# Side-chain changes in a minibinder against IraM

The target was the anti-adapter protein IraM of Enterobacteriaceae: MQWNIKNSLVCPVTGTGFSVAASAKNLKLIIWYSGDYFLSIGSVINITQNVVFINGIPGDLQVIHAFPYTENLWSTFSKNIKCPGNQNPMLLICNRRSLCKFTLCPYGARQKRLQ

The starting design was a 67-residue minibinder: NKRRYYMVTIYFSSRQGDKVLEFETEMRLEKLSRLPSIIDRLLRALGMSFENKDEIRLKLEVKEEEE

Here is the predicted structure of the unmutated complex.
Amino acid sequence: MQWNIKNSLVCPVTGTGFSVAASAKNLKLIIWYSGDYFLSIGSVINITQNVVFINGIPGDLQVIHAFPYTENLWSTFSKNIKCPGNQNPMLLICNRRSLCKFTLCPYGARQKRLQ
Amino acid sequence: NKRRYYMVTIYFSSRQGDKVLEFETEMRLEKLSRLPSIIDRLLRALGMSFENKDEIRLKLEVKEEEE
Repeated sequence: MQWNIKNSLVCPVTGTGFSVAASAKNLKLIIWYSGDYFLSIGSVINITQNVVFINGIPGDLQVIHAFPYTENLWSTFSKNIKCPGNQNPMLLICNRRSLCKFTLCPYGARQKRLQ
Repeated sequence: NKRRYYMVTIYFSSRQGDKVLEFETEMRLEKLSRLPSIIDRLLRALGMSFENKDEIRLKLEVKEEEE
């Protein structure tokens, strides 16, 4: 089944992503996932039991859970999952390096070096 | 053979001072033993700590189902 990504959040504390996925049958989910992937708005995914395809390419994306979509749940996630890039995707420098589990920033921001 | 699973409805509320976090969701689980770790991970993603809270309420409604 094909899913279109309508919105996404980076969670730096857990190194995971949350995305709103919509199907052609008007079904919507919030997908919670890990695996060094970030699903940007407009991505197309196909979820199988063994493999997740991202824009037609197999990926090592791991689905942690899929929540039924509600506006209230997504609003709660959006307000509480804190990453500067969720509100400012054009961020150039990220000052939250010590709190972020991602190796590379999903929004492309440079991490501040503290060595 | 039909598989058994659990539908878990989660009602969560926490308060620290004037900050309130509340949500309700459901999840399908094949093993209830997975529930504590999933809840812990979700609450951490939402910026919640079990420490330094004035109040935490967690209500779980569990229904065993068959597919």

The site on IraM combined strand residues, including Phe18, Trp32 and Ile64 to Pro68, with a helical stretch bearing Leu73, Thr76, Phe77 and Asn80. Loops contributed Val13, Thr14 and Ile81. At the outset, the binder's first helix met this surface through Arg41, Leu42, Ala45 and Leu46, and its second strand through Phe23, Thr25, Glu26 and Met27.

All structures and effects described here were computed, not measured. Each design was made from, and compared with, the best one so far, termed the working design. Changes always refer to the binder.

## 1. Design M27Y

Variant M27Y was predicted to lower affinity. Met27 had rested against the target's His65, whereas the tyrosine variant could not be placed reliably. A rigid ring may have fitted poorly where a flexible chain had lain. The change was not kept.

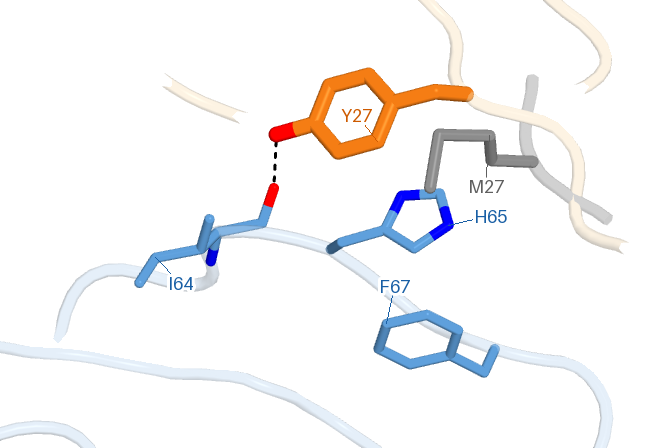
M27Y, with the old side chain in gray, the new in orange and target residues Ile64, His65 and Phe67 in blue. Throughout, dashed lines are the polar contacts of just the one model drawn; the text follows the consensus of the predictions, so the two can differ.

## 2. Design E22A, L42K, A45S

With E22A, L42K and A45S, the modelled complex seemed more loosely bound, and the set was dropped. Leu42 had nestled among the target's Phe18, Trp32, Phe67 and Phe77, Ala45 had met Phe18, and Glu22 had grazed Thr76. The new arrangement was uncertain. Placing a charge among aromatic rings was a plausible cause, though it was not tested alone.

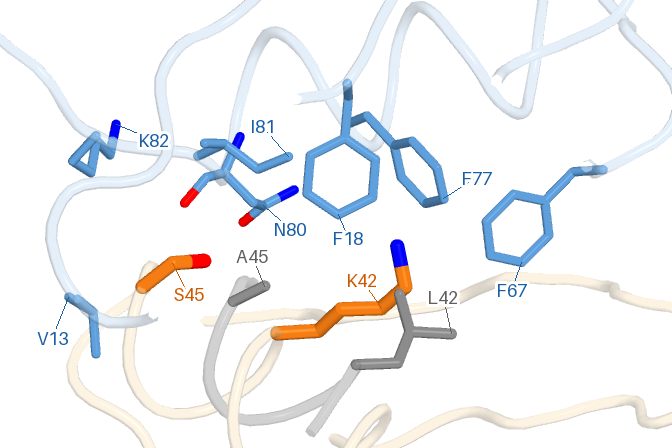
L42K and A45S, overlaid on the earlier pose, near target Phe18, Phe67 and Phe77.

## 3. Design E26F, A45W, L46I

Modelled with the target, the E26F, A45W, L46I variant appeared to bind more weakly and had no dependable orientation. Glu26 had contacted target Pro68, and Leu46 target Phe77, Asn80 and Ile81. Tryptophan may have crowded target Phe18, or isoleucine's branching may have disturbed the helix's fit. The starting design remained in place.

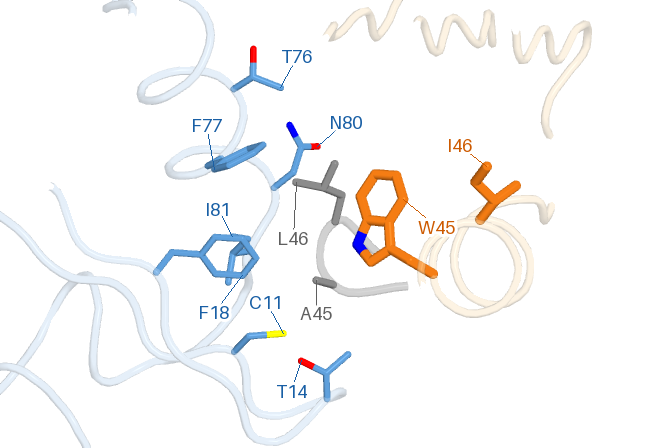
A45W and L46I, overlaid on the earlier pose, near target Phe18, Phe77, Asn80 and Ile81.

## 4. Design K63E

Variant K63E was predicted to enhance affinity and became the working design. Neither residue at this third-strand position contacted IraM consistently, but the binder's Lys19 gained a hydrogen bond to target Asn80. The charge reversal may have acted indirectly, since local contacts offered no explanation.

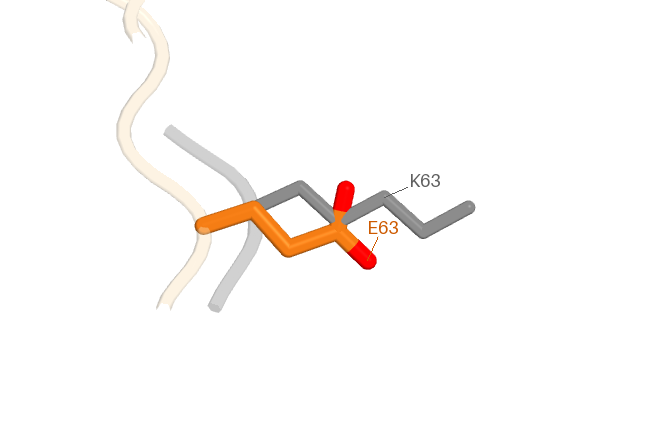
K63E, with no target residue near enough to draw.

## 5. Design E24D

With E24D, the computed complex seemed about as tightly bound, and glutamate was retained. Both acidic side chains only brushed target Leu73 from the second strand. The bond from binder Lys19 to target Asn80 disappeared, suggesting that it had contributed little.

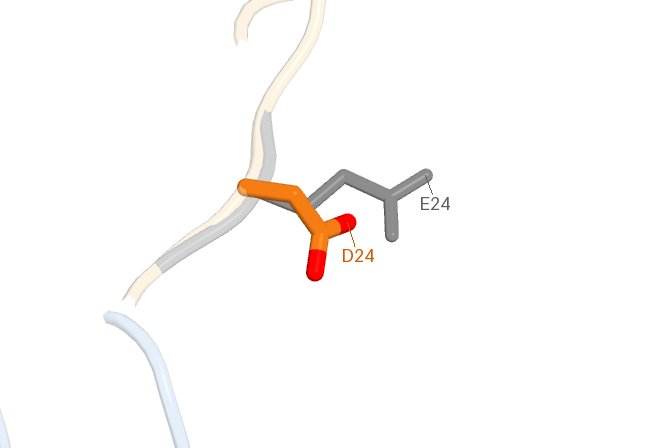
E24D, with no target residue in drawing range.

## 6. Design L43F, K53A, E61D

The L43F, K53A, E61D variant was modelled as a weaker binder and set aside. These positions, in the first helix, a loop and the third strand respectively, had made no lasting contact with IraM. The variant's placement was unresolved, and contacts did not account for the loss.

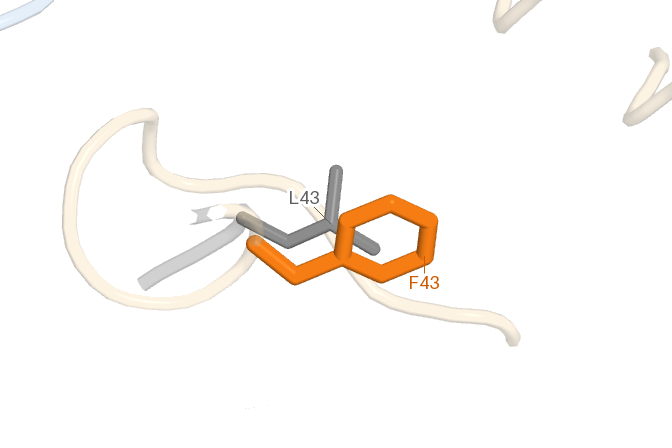
L43F, with no target residue close enough to show.

## 7. Design M27T, R34S, L42M

The combination of M27T, R34S and L42M was predicted to lower affinity sharply and was discarded. Met27 had lain against target His65 and Phe67, and Leu42 in the aromatic cluster, while Arg34 had no regular partner. No reliable binding mode emerged. A shorter residue at 27 or an unbranched one at 42 could have loosened the packing.

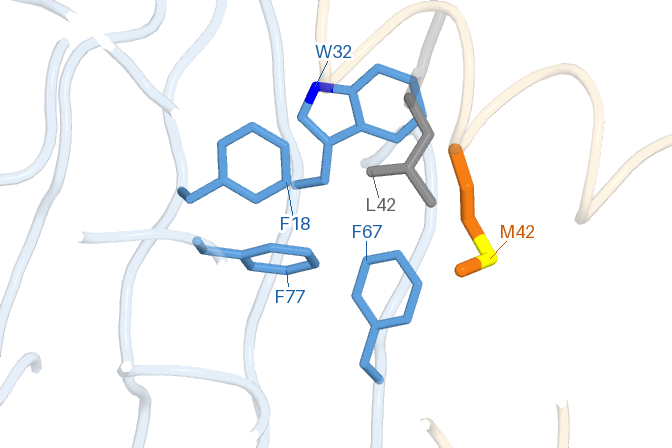
L42M among target Phe18, Trp32, Phe67 and Phe77.

## 8. Design M27L, R44K, A45L

With M27L, R44K and A45L, the predicted complex seemed far more loosely bound, and its geometry was doubtful. Arg44 had only skimmed target Val13 and Thr14, so altered packing at 27 or added bulk against target Phe18 at 45 seemed likelier causes. None of the changes was kept.

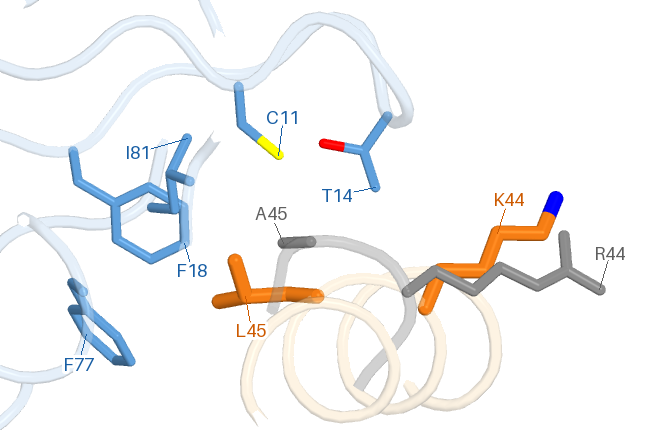
A45L and R44K near target Cys11, Thr14 and Phe18.

## 9. Design M27I, E30D, A45L

In the model, the M27I, E30D, A45L variant appeared a much weaker binder, without a settled position, and was dropped. Glu30, in the helix, had not engaged IraM steadily. As in the preceding design, Met27 was replaced and Ala45 enlarged together, so their effects could not be separated.

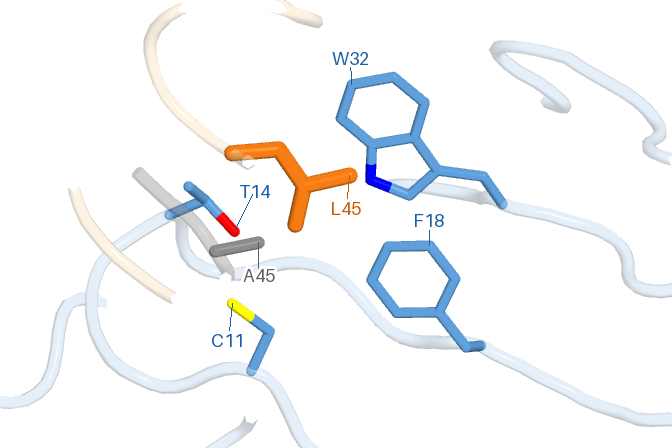
A45L near target Cys11, Thr14, Phe18 and Trp32.

## 10. Design I38M, R41F, L46Q

Variant I38M, R41F, L46Q was computed to reduce affinity greatly and was not adopted. Arg41 had leaned on target Trp32, which Ile38 touched only lightly. The new contacts could not be trusted, but polar glutamine at 46 would plausibly suit target Phe77 and Ile81 less well than leucine. The other helix changes may also have contributed.

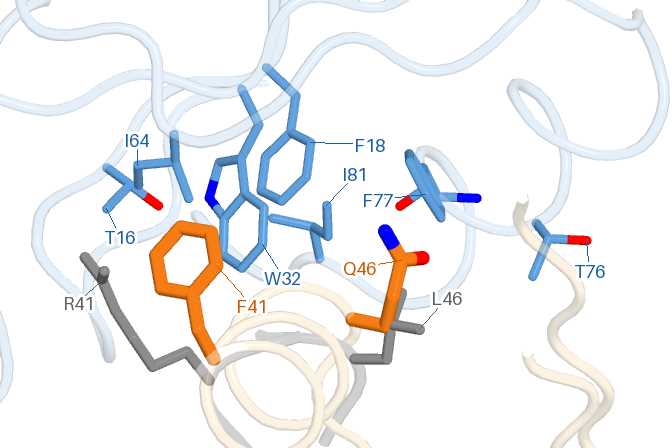
L46Q and R41F, overlaid on the earlier pose, near target Trp32, Phe77 and Ile81.

## 11. Design V20I, K31E, S33D

With V20I, K31E and S33D, the modelled complex seemed far more tightly bound, and all three entered the working design. Ile20, on the second strand, just reached target Thr76, whereas valine had lacked a consistent contact. Helix positions 31 and 33 had none before or after.

Elsewhere, binder Phe23 gained packing against target Phe67, and binder Thr25 both packed against and hydrogen-bonded to target His65. Binder Met27 lost its contact with that histidine, and Lys19 its bond to target Asn80. This reseating of the strand may explain the gain, which could not be assigned to any one change.

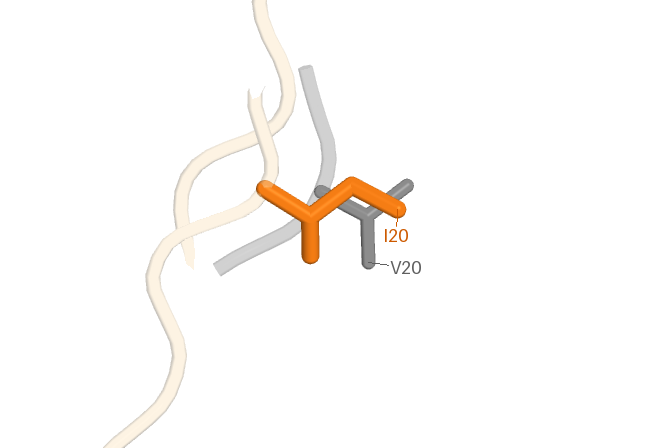
V20I, with the old binder overlaid on the new pose and no target residue near enough to draw.

## 12. Design I56V

The I56V variant, modelled with IraM, seemed essentially no different as a binder and was not retained. It removed a methyl group from the third strand, where neither residue had a persistent target contact.

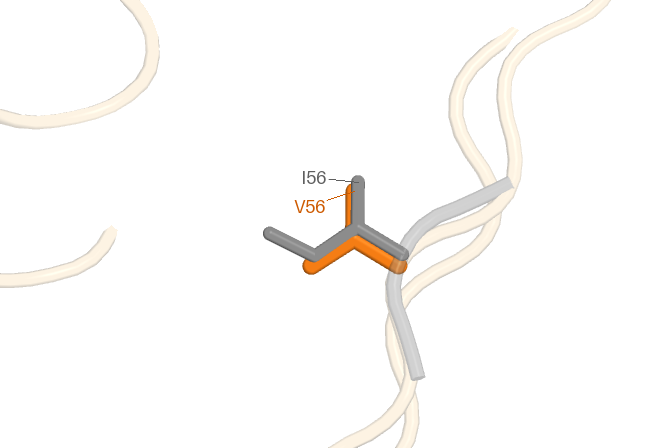
I56V, with no target residue in drawing range.

## 13. Design E22F

Variant E22F was predicted to roughly preserve affinity. Phenylalanine, like glutamate, merely grazed target Leu73, so the ring apparently found little surface to bury. The working design kept Glu22.

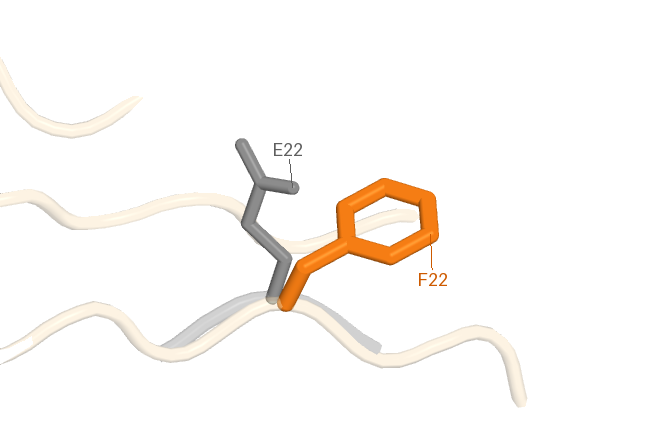
E22F, with no target residue close enough to show.

## 14. Design F23V, E26Q, L42Y

With F23V, E26Q and L42Y, the computed complex seemed much more loosely bound and was poorly defined. Phe23 had covered target Phe67 and Leu73, while Glu26 had scarcely met His65. Valine may have left a gap, and tyrosine may have been too large or polar for the aromatic cluster. The set was discarded.

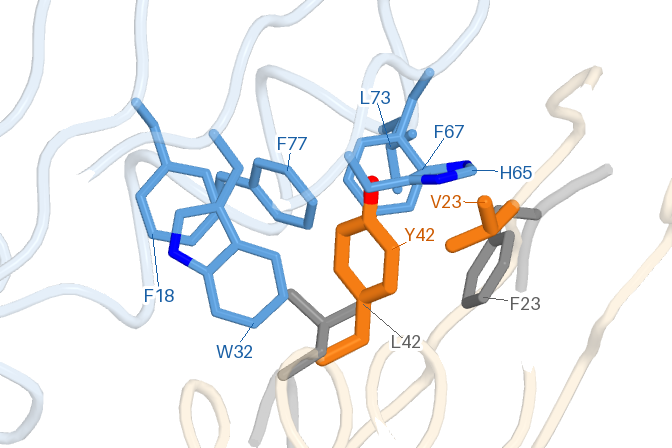
L42Y and F23V, overlaid on the earlier pose, near target Phe18, Trp32, Phe67, Leu73 and Phe77.

## 15. Design R34K, K53A, K59R

The R34K, K53A, K59R variant was modelled as a stronger binder and became the working design. None of these helix, loop and strand positions held a target contact before or after, and binder Ile38 lost its packing on target His65, so contacts left the gain unexplained. K53A had also occurred in design 6, which suggests that its companions there caused that loss.

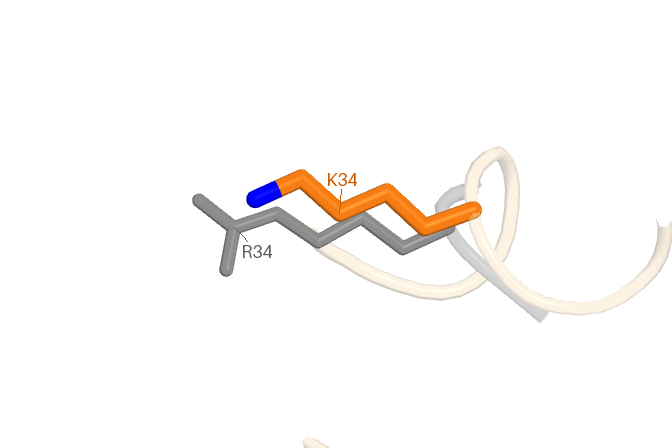
R34K, with no target residue near enough to draw.

## 16. Design K19N, I38V, A45D

Variant K19N, I38V, A45D was predicted to lower affinity severely and was not kept. Lys19 had made glancing contact with target Asn80, and Ile38 with target Trp32, Ile64 and His65. The variant could not be positioned with confidence. A carboxylate replacing alanine's methyl against target Phe18 was the most plausible cause, although it was not isolated.

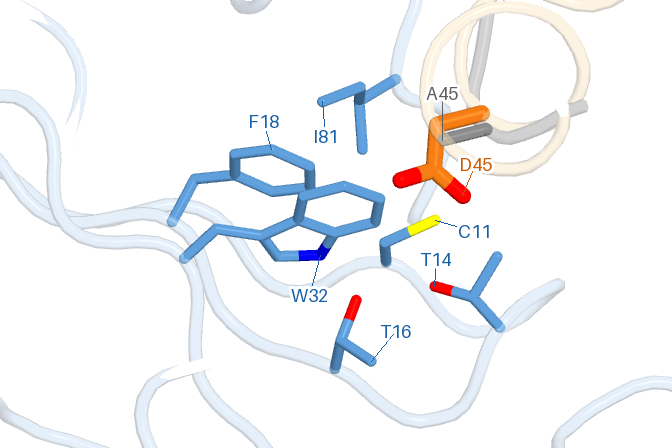
A45D, overlaid on the earlier pose, near target Thr16, Phe18 and Trp32.

## The resulting design and the preferences of IraM

The best design overall was design 15, which carried V20I, K31E, S33D, R34K, K53A, K59R and K63E. It was predicted to bind far better than the start, through a confidently modelled interface.

Its sequence was: NKRRYYMVTIYFSSRQGDKILEFETEMRLEELDKLPSIIDRLLRALGMSFENADEIRLRLEVEEEEE

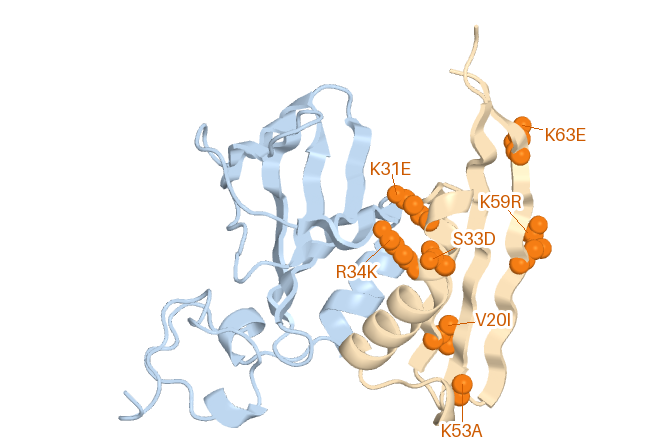
The final complex, with IraM in pale blue, the binder in pale orange and side chains that differ from the start as orange spheres.

The predictions favored a helix presenting nonpolar side chains to the target's aromatic patch: Leu42 among Phe18, Trp32, Phe67 and Phe77, a small Ala45 against Phe18, and Leu46 against Phe77, Asn80 and Ile81. The long chains of binder Arg41 and Arg44 lay on target Trp32 and Val13, respectively. On the second strand, the favored arrangement placed aromatic Phe23 over target Phe67 and Leu73, with a small, polar Thr25 hydrogen-bonded to target His65.

Designs that replaced Met27, Leu42 or Leu46, shrank Phe23, or added bulk or polarity at 45 were all disfavored, although only M27Y was tested alone. Every retained change lay outside the main contacts. The predictions therefore favored preserving this hydrophobic face while varying the positions around it.